# Nanobody substitutions against an anti-sigma regulatory factor

The target was an anti-sigma regulatory factor, a serine/threonine protein kinase from Promicromonosporaceae.

Target sequence: MIVRRELDAAPSAVDEVLELVDGLTAGLGETVAFDLRLACEEIFVNIVSYAYPGGTGRASLTWEHDPVARRVTVTFEDSGIPFNPLDQPAPDLGVPIAEREIGGLGIVMARQRVDEMRYERAHGRNVLTLVKECRA

Starting nanobody, numbered sequentially along the chain: QVKLQQSGGGLVQPGGSLRLSCAASESVIRNSAVGWYRQAPGNQRELVATISTRGLPFYADSVKGRFTISRDNAKNTVYLQMNNLEPGDTAVYYCNLLVAVSPYGADDYWGQGTQVTVSS

The two are predicted to dock like this:
Amino acid sequence: MIVRRELDAAPSAVDEVLELVDGLTAGLGETVAFDLRLACEEIFVNIVSYAYPGGTGRASLTWEHDPVARRVTVTFEDSGIPFNPLDQPAPDLGVPIAEREIGGLGIVMARQRVDEMRYERAHGRNVLTLVKECRA
Amino acid sequence: QVKLQQSGGGLVQPGGSLRLSCAASESVIRNSAVGWYRQAPGNQRELVATISTRGLPFYADSVKGRFTISRDNAKNTVYLQMNNLEPGDTAVYYCNLLVAVSPYGADDYWGQGTQVTVSS
Repeated sequence: MIVRRELDAAPSAVDEVLELVDGLTAGLGETVAFDLRLACEEIFVNIVSYAYPGGTGRASLTWEHDPVARRVTVTFEDSGIPFNPLDQPAPDLGVPIAEREIGGLGIVMARQRVDEMRYERAHGRNVLTLVKECRA
Repeated sequence: QVKLQQSGGGLVQPGGSLRLSCAASESVIRNSAVGWYRQAPGNQRELVATISTRGLPFYADSVKGRFTISRDNAKNTVYLQMNNLEPGDTAVYYCNLLVAVSPYGADDYWGQGTQVTVSS
């Protein structure tokens, strides 16, 4: 099953993304649904926040569910400025966790909840892909 | 390092209410995704409710409309309000925090568990 949606890269579209994910994860189990919802929220908010500084733009979401492989692949694309949310500076390990300033924290949480996350800049587009195994 | 202390469980009759609390030892709730899970004897641990860092809740179908997750960042505490409890809600309830500990990773922290028993 493949589903594709075009979206405004705007805060008003976050609920639309989450409603789509909730519908597409029906029957995949609650933990899988939550993990994909968390990851999709964090990725889309990143696009809204950083892809089009001082302006507006579009994003796309491609959802691929392979029930034989028991795998979901979600691809987000935008035509904004190059921005790899997976490329983070090294942490200051001398500071306690509660005191650390960690920008873009949502993406690291999303990476913990999915099986693969990768970024590519191709053909003037940011392409962020996640993979989640749906093992019963 | 981060420790979670749970409270608020107990024995209640069907139709009753309980509120579970989960207090973190450090001021990390505002930067965490929070979840409540439950496990009945002989079953796998299942998700009950979550709340994102942006305050967006998610509920398992079996508890929608009856349970409410919330957090109080000032008290560094997460709550699960459970209303109209049913015998099928009997389980040990665990809170979970997913905390970003660096730009490269996040860690899960689990509370010790709180027994909820719904019995007439």

All structures and binding outcomes were computed rather than measured, and experiments might show otherwise.

## R to Y at position 54

Changing R to Y at position 54, in CDR2, left predicted binding about the same. R54 had formed a salt bridge with target E42 and touched V45. The tyrosine hydrogen-bonded to E42 and lay against E41, E42 and V45, apparently an even trade. The starting design remained the parent.

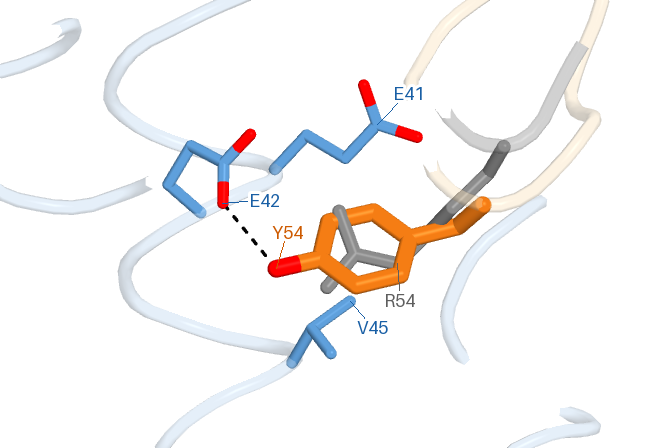
R to Y at position 54 beside target E41, E42 and V45, with the old side chain gray, the new one orange and target residues blue. Throughout, dashed lines are the polar contacts of just the one model drawn; the description keeps to bonds found in a majority of the models.

## A to W at position 33, L to Q at position 98

This pair was expected to leave binding much as it was. In CDR1, W33 kept the alanine's contact with target L38, reached M109, A110 and R113, and hydrogen-bonded to E42. In CDR3, Q98 kept target M109 but exchanged packing against Q112 and R113 for a hydrogen bond to R113. Gains and losses may have cancelled, and neither substitution was kept.

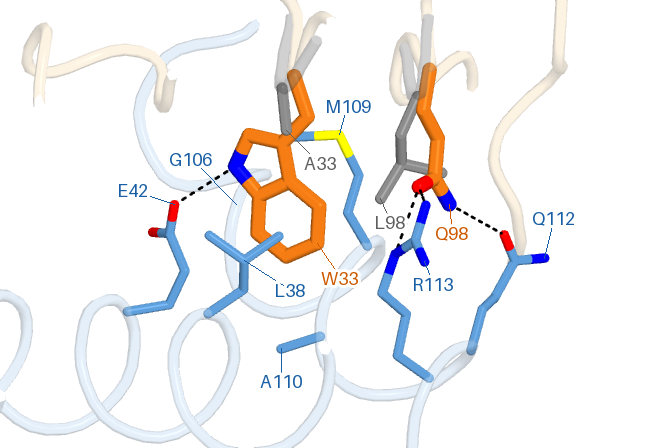
A to W at position 33 and L to Q at position 98, near target L38, E42, M109 and R113.

## Y to L at position 59, L to P at position 98

This mutant was a worse predicted binder than the parent and could not be placed reliably on the target. Y59 had made no stable contact, whereas L98 had rested on target M109, Q112 and R113. Proline may have distorted the base of CDR3, though neither substitution was tested alone.

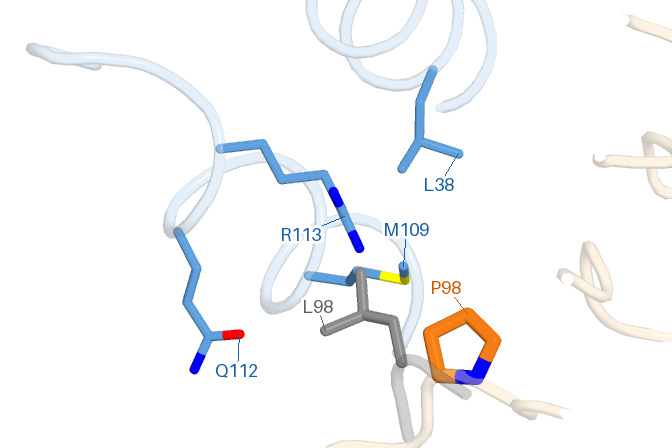
L to P at position 98, near target L38, M109, Q112 and R113.

## A to Y at position 33

Against the parent, A to Y at position 33 likely tied on predicted binding. The tyrosine extended beyond target L38 to M109 and hydrogen-bonded to E42. Meanwhile, binder T53 lost target M109 and binder F58 lost target R37, perhaps offsetting the gain.

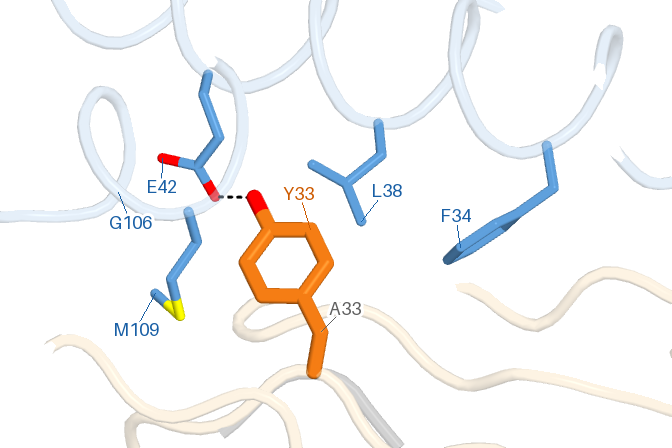
A to Y at position 33, near target L38, E42 and M109.

## T to I at position 50, L to I at position 56

Modelled engagement fell with these CDR2 substitutions, and no dependable pose emerged. T50 had sat against target F34, while L56 had only grazed target L18 and E41. Either isoleucine could have been responsible.

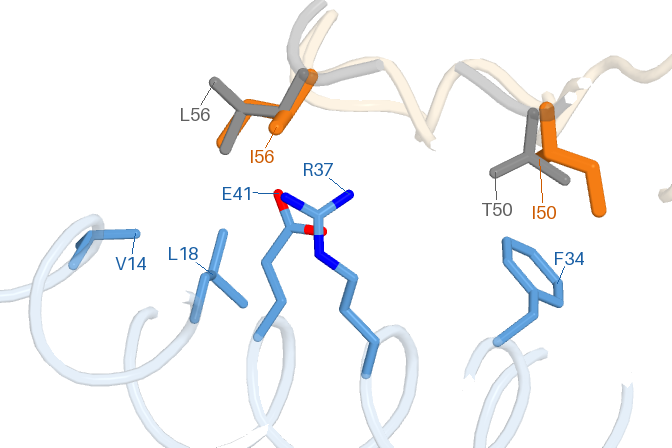
T to I at position 50 and L to I at position 56, near target L18, F34 and E41.

## T to W at position 50

When modelled, T to W at position 50 appeared to impair binding and left the pose uncertain. The space beside target F34 may have suited a small threonine better than a bulky indole.

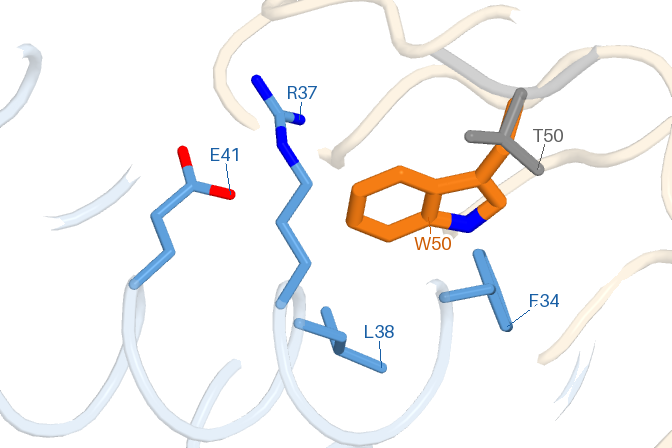
T to W at position 50, near target F34, R37, L38 and E41.

## T to R at position 53, L to F at position 98

Together these substitutions greatly strengthened predicted binding, and the mutant became the parent. T53 had touched target M109. R53 kept that contact and added a salt bridge with E42, packing against I102 and a hydrogen bond to its backbone. F98 retained target M109 and R113 and exchanged Q112 for L38, its ring spanning hydrophobic side chains on separate helices.

Binder L56 also gained target L18, while binder L47 lost target F34 and binder N96 lost its hydrogen bond to R113. This mutant alone could not divide the credit between the substitutions.

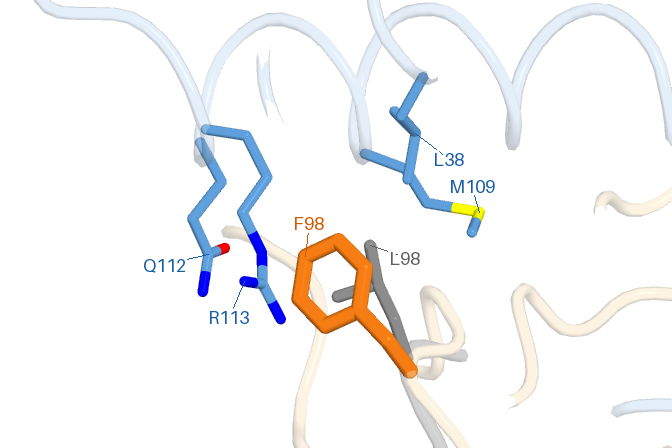
L to F at position 98, near target L38, M109, Q112 and R113.

## R to Y at position 54, alongside R53 and F98

In this background, R to Y at position 54 was expected to improve binding, and it was carried forward. Salt bridges with target E41 and E42 gave way to a hydrogen bond to E42, with the ring lying across both glutamates and V45. Binder L56 reached target V14, and binder L47 gained a backbone hydrogen bond with target E30.

The same substitution had tied earlier. With R53 now pairing with E42, a neighbouring positive charge may have become less useful than aromatic packing.

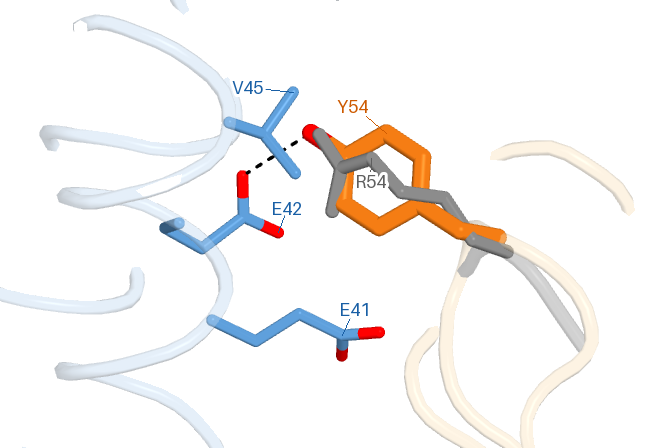
R to Y at position 54, near target E41, E42 and V45.

## S to Q at position 52, R to L at position 53

The mutant was computed to bind less well than the parent. Q52 traded the serine's hydrogen bond with target E41 for bonds to the backbone of F34 and L38. L53 made a backbone hydrogen bond with E41 but lost the arginine's hold on target E42, I102 and M109. The new bonds plausibly failed to replace the salt bridge.

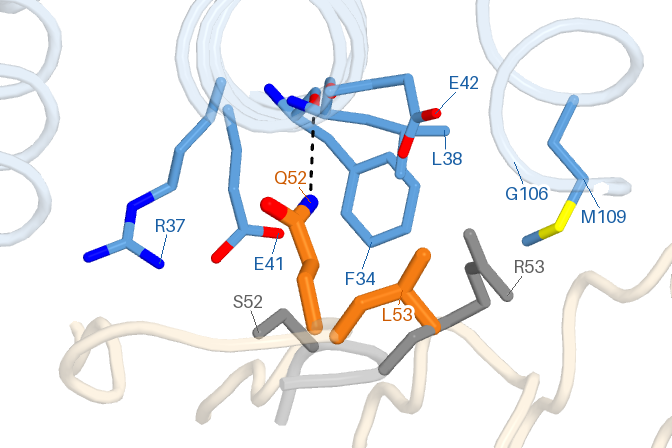
S to Q at position 52 and R to L at position 53, near target F34, L38, E41 and E42.

## R to F at position 53, F to W at position 98

This pair likely lost to the parent by a wide margin in predicted binding, with no trustworthy pose. Phenylalanine could not form a salt bridge with target E42, and tryptophan may have crowded target L38 and M109, but their effects were not separated.

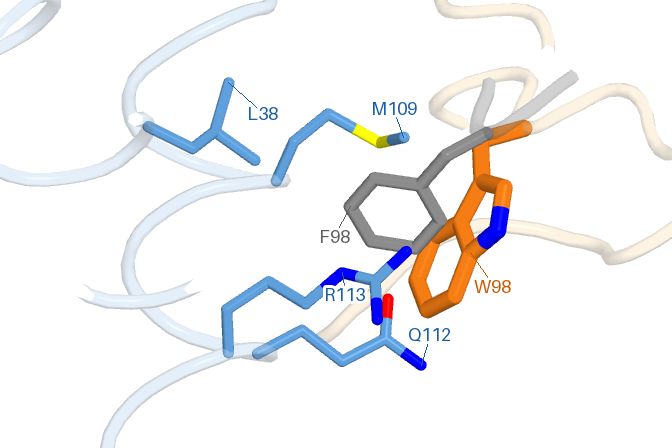
F to W at position 98, near target L38, M109, Q112 and R113.

## Y to V at position 104, A to F at position 106

Predicted engagement dropped sharply with these CDR3 substitutions. Both original residues had only brushed the target around V108 and Q112. V104 made no lasting contact, F106 leaned on target Q112, and binder A100 gained target M109. However, binder P103 lost target L93 and binder D108 lost its salt bridge with R113, suggesting a costly shift of the loop.

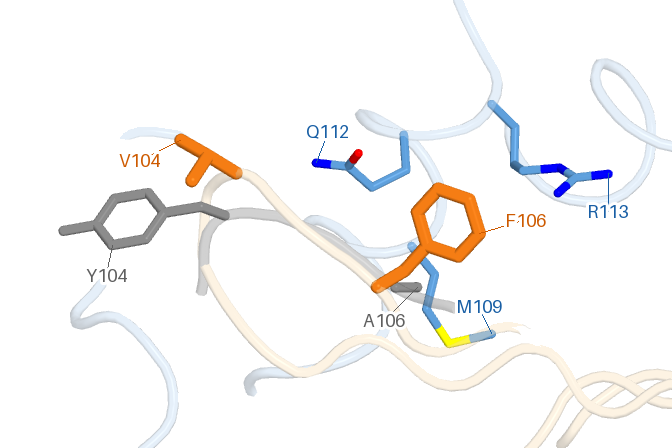
Y to V at position 104 and A to F at position 106, near target M109, Q112 and R113.

## S to R at position 27

Modelling S to R at position 27 suggested essentially unaffected binding, and the parent stayed. Serine and arginine alike only skimmed target A98, so this CDR1 site seemed peripheral.

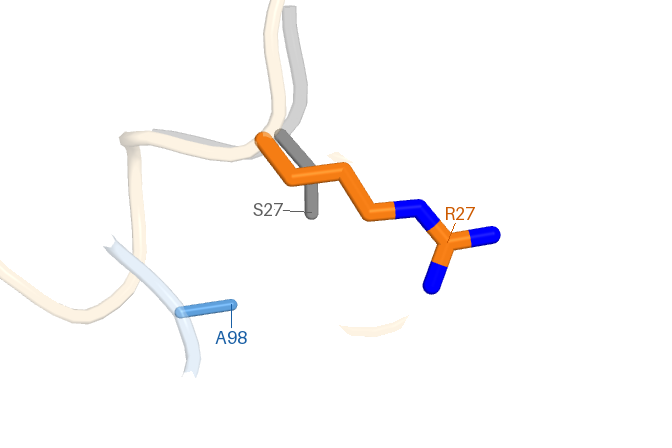
S to R at position 27, near target A98.

## A to K at position 100

Changing A to K at position 100 greatly weakened predicted binding. The lysine still touched target L105 and V108, but binder N31, L47 and L56 lost interactions with target L105, E30 and V14, respectively. A long, charged side chain probably fitted this hydrophobic patch poorly and displaced the binder.

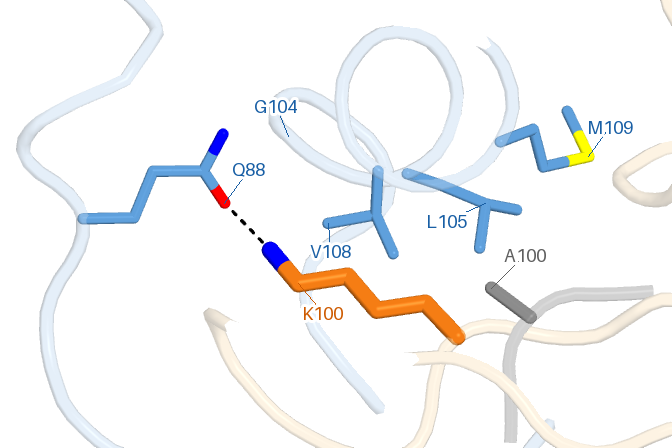
A to K at position 100, near target L105, V108 and M109.

## F to V at position 98, D to G at position 108

These substitutions were expected to weaken binding severely. V98 touched target F34 and R113 but gave up L38, M109 and Q112. G108 lost the salt bridge with R113, although binder A106 gained a backbone hydrogen bond to that arginine. Both the missing ring and the missing charge could have mattered.

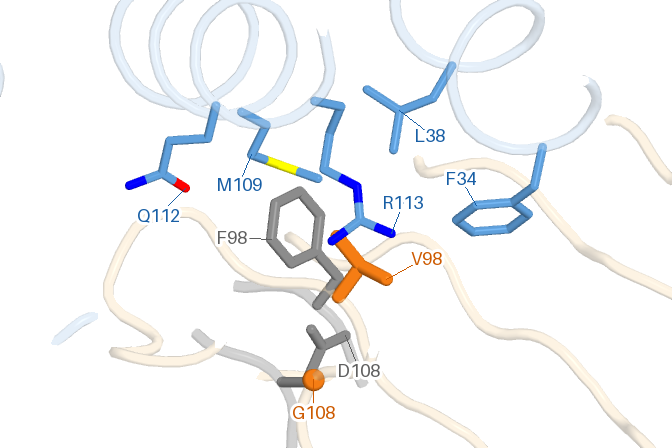
F to V at position 98 and D to G at position 108, near target F34, L38, M109 and R113.

## F to L at position 98

Restoring leucine made a far worse predicted binder than the parent. L98 held target M109 and R113 but lost L38 and Q112. Further along CDR3, A100 and P103 lost target V108 and L93, respectively. This single reversion isolated the importance of F98, whose ring probably both filled the site and steadied the loop.

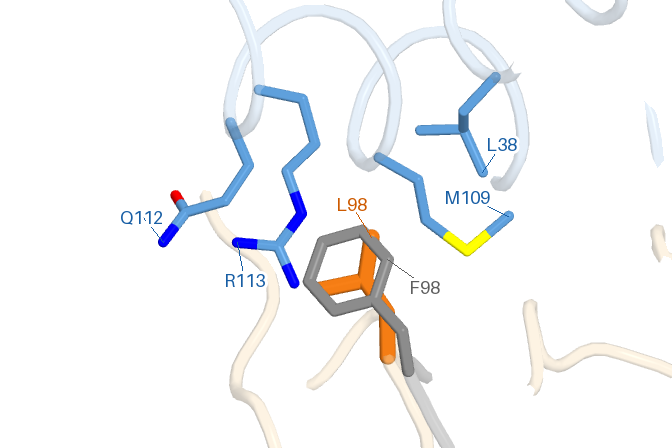
F to L at position 98, near target L38, M109, Q112 and R113.

## N to W at position 31

N to W at position 31 likely matched the parent in predicted binding and was not kept. The residue's contact moved from target L105 to I97, while binder F98 and P103 lost target Q112 and L93. The extra bulk seemed merely to redistribute packing.

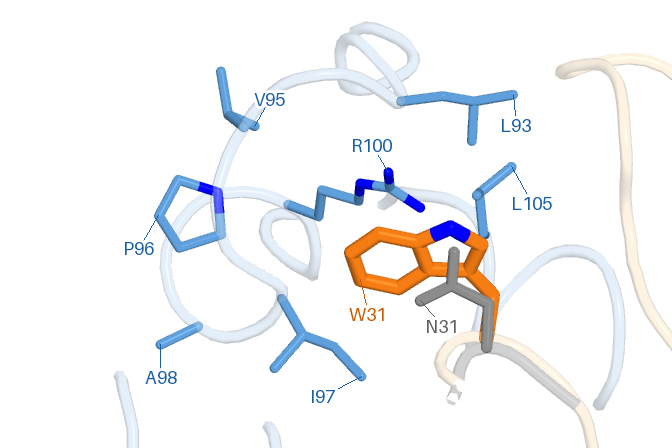
N to W at position 31, near target L93, I97 and L105.

## S to H at position 102

Computed engagement after S to H at position 102 was comparable to the parent's. Serine had lightly touched target L93, R100 and V108, and histidine grazed only L93. Binder F98 again lost target Q112 without evident cost.

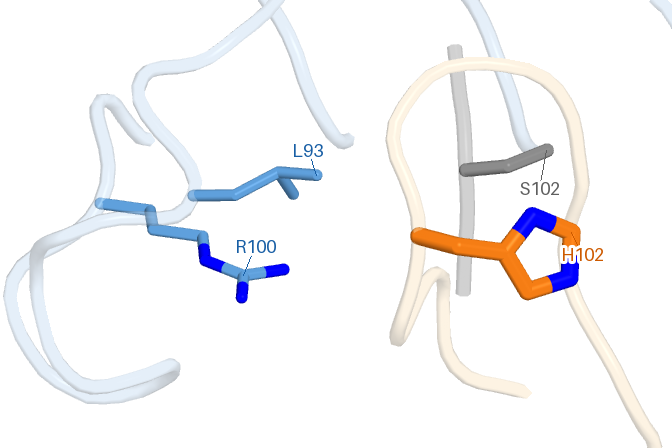
S to H at position 102, near target L93 and R100.

## F to L at position 58, P to R at position 103

As modelled, this pair appeared to impair binding. L58 kept target R37 but lost D22, and R103 kept target A90 but lost L93. Reduced packing at either site, or the loss of proline's rigidity, could explain the decline.

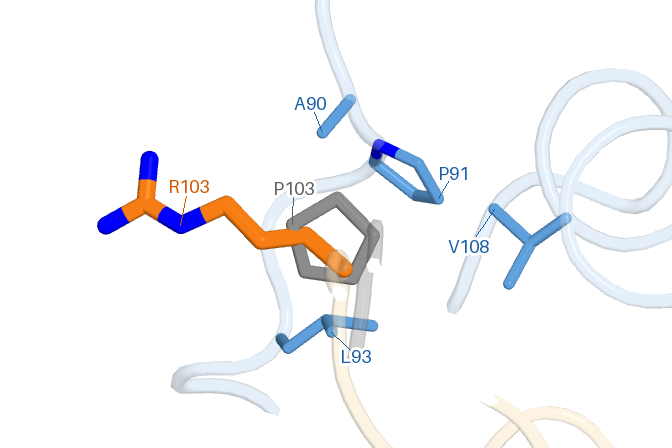
P to R at position 103, near target A90, P91, L93 and V108.

## The resulting design

The best design carried T to R at position 53, R to Y at position 54 and L to F at position 98. It was predicted to bind far better than the start, with a confidently modelled interface.

Final sequence: QVKLQQSGGGLVQPGGSLRLSCAASESVIRNSAVGWYRQAPGNQRELVATISRYGLPFYADSVKGRFTISRDNAKNTVYLQMNNLEPGDTAVYYCNLFVAVSPYGADDYWGQGTQVTVSS

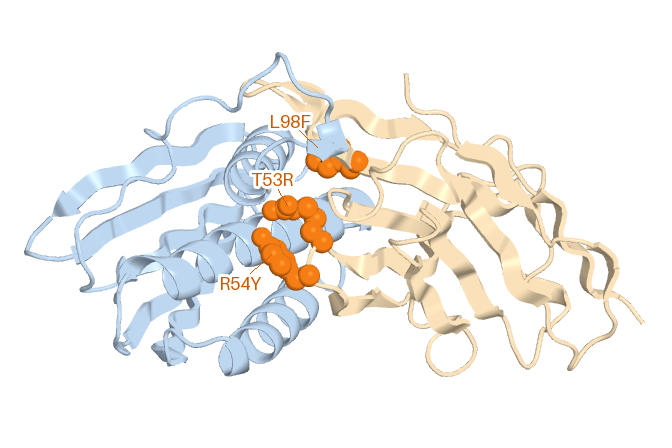
The final complex, with the target pale blue, the binder pale orange and side chains that differ from the start as orange spheres.

## What this target wants from a binder

The predictions most clearly favored phenylalanine at binder position 98, against target L38, M109 and R113. Leucine was much poorer, as were double mutants containing valine or tryptophan there. At the acidic patch of target E41 and E42, they favored arginine at position 53, although it was never tested alone, and tyrosine at 54, which helped only once R53 and F98 were present.

They also favored keeping small residues at positions 50 and 100, facing target F34 and the L105 and V108 patch, and avoiding tryptophan at the former and lysine at the latter. Paired substitutions gave less direct support for keeping binder S52, F58, P103, Y104, A106 and the D108 salt bridge with target R113. Larger side chains at positions 27, 31, 33 and 102 brought no clear predicted gain, so the predictions favored a well-fitted aromatic anchor and matched charges over added bulk.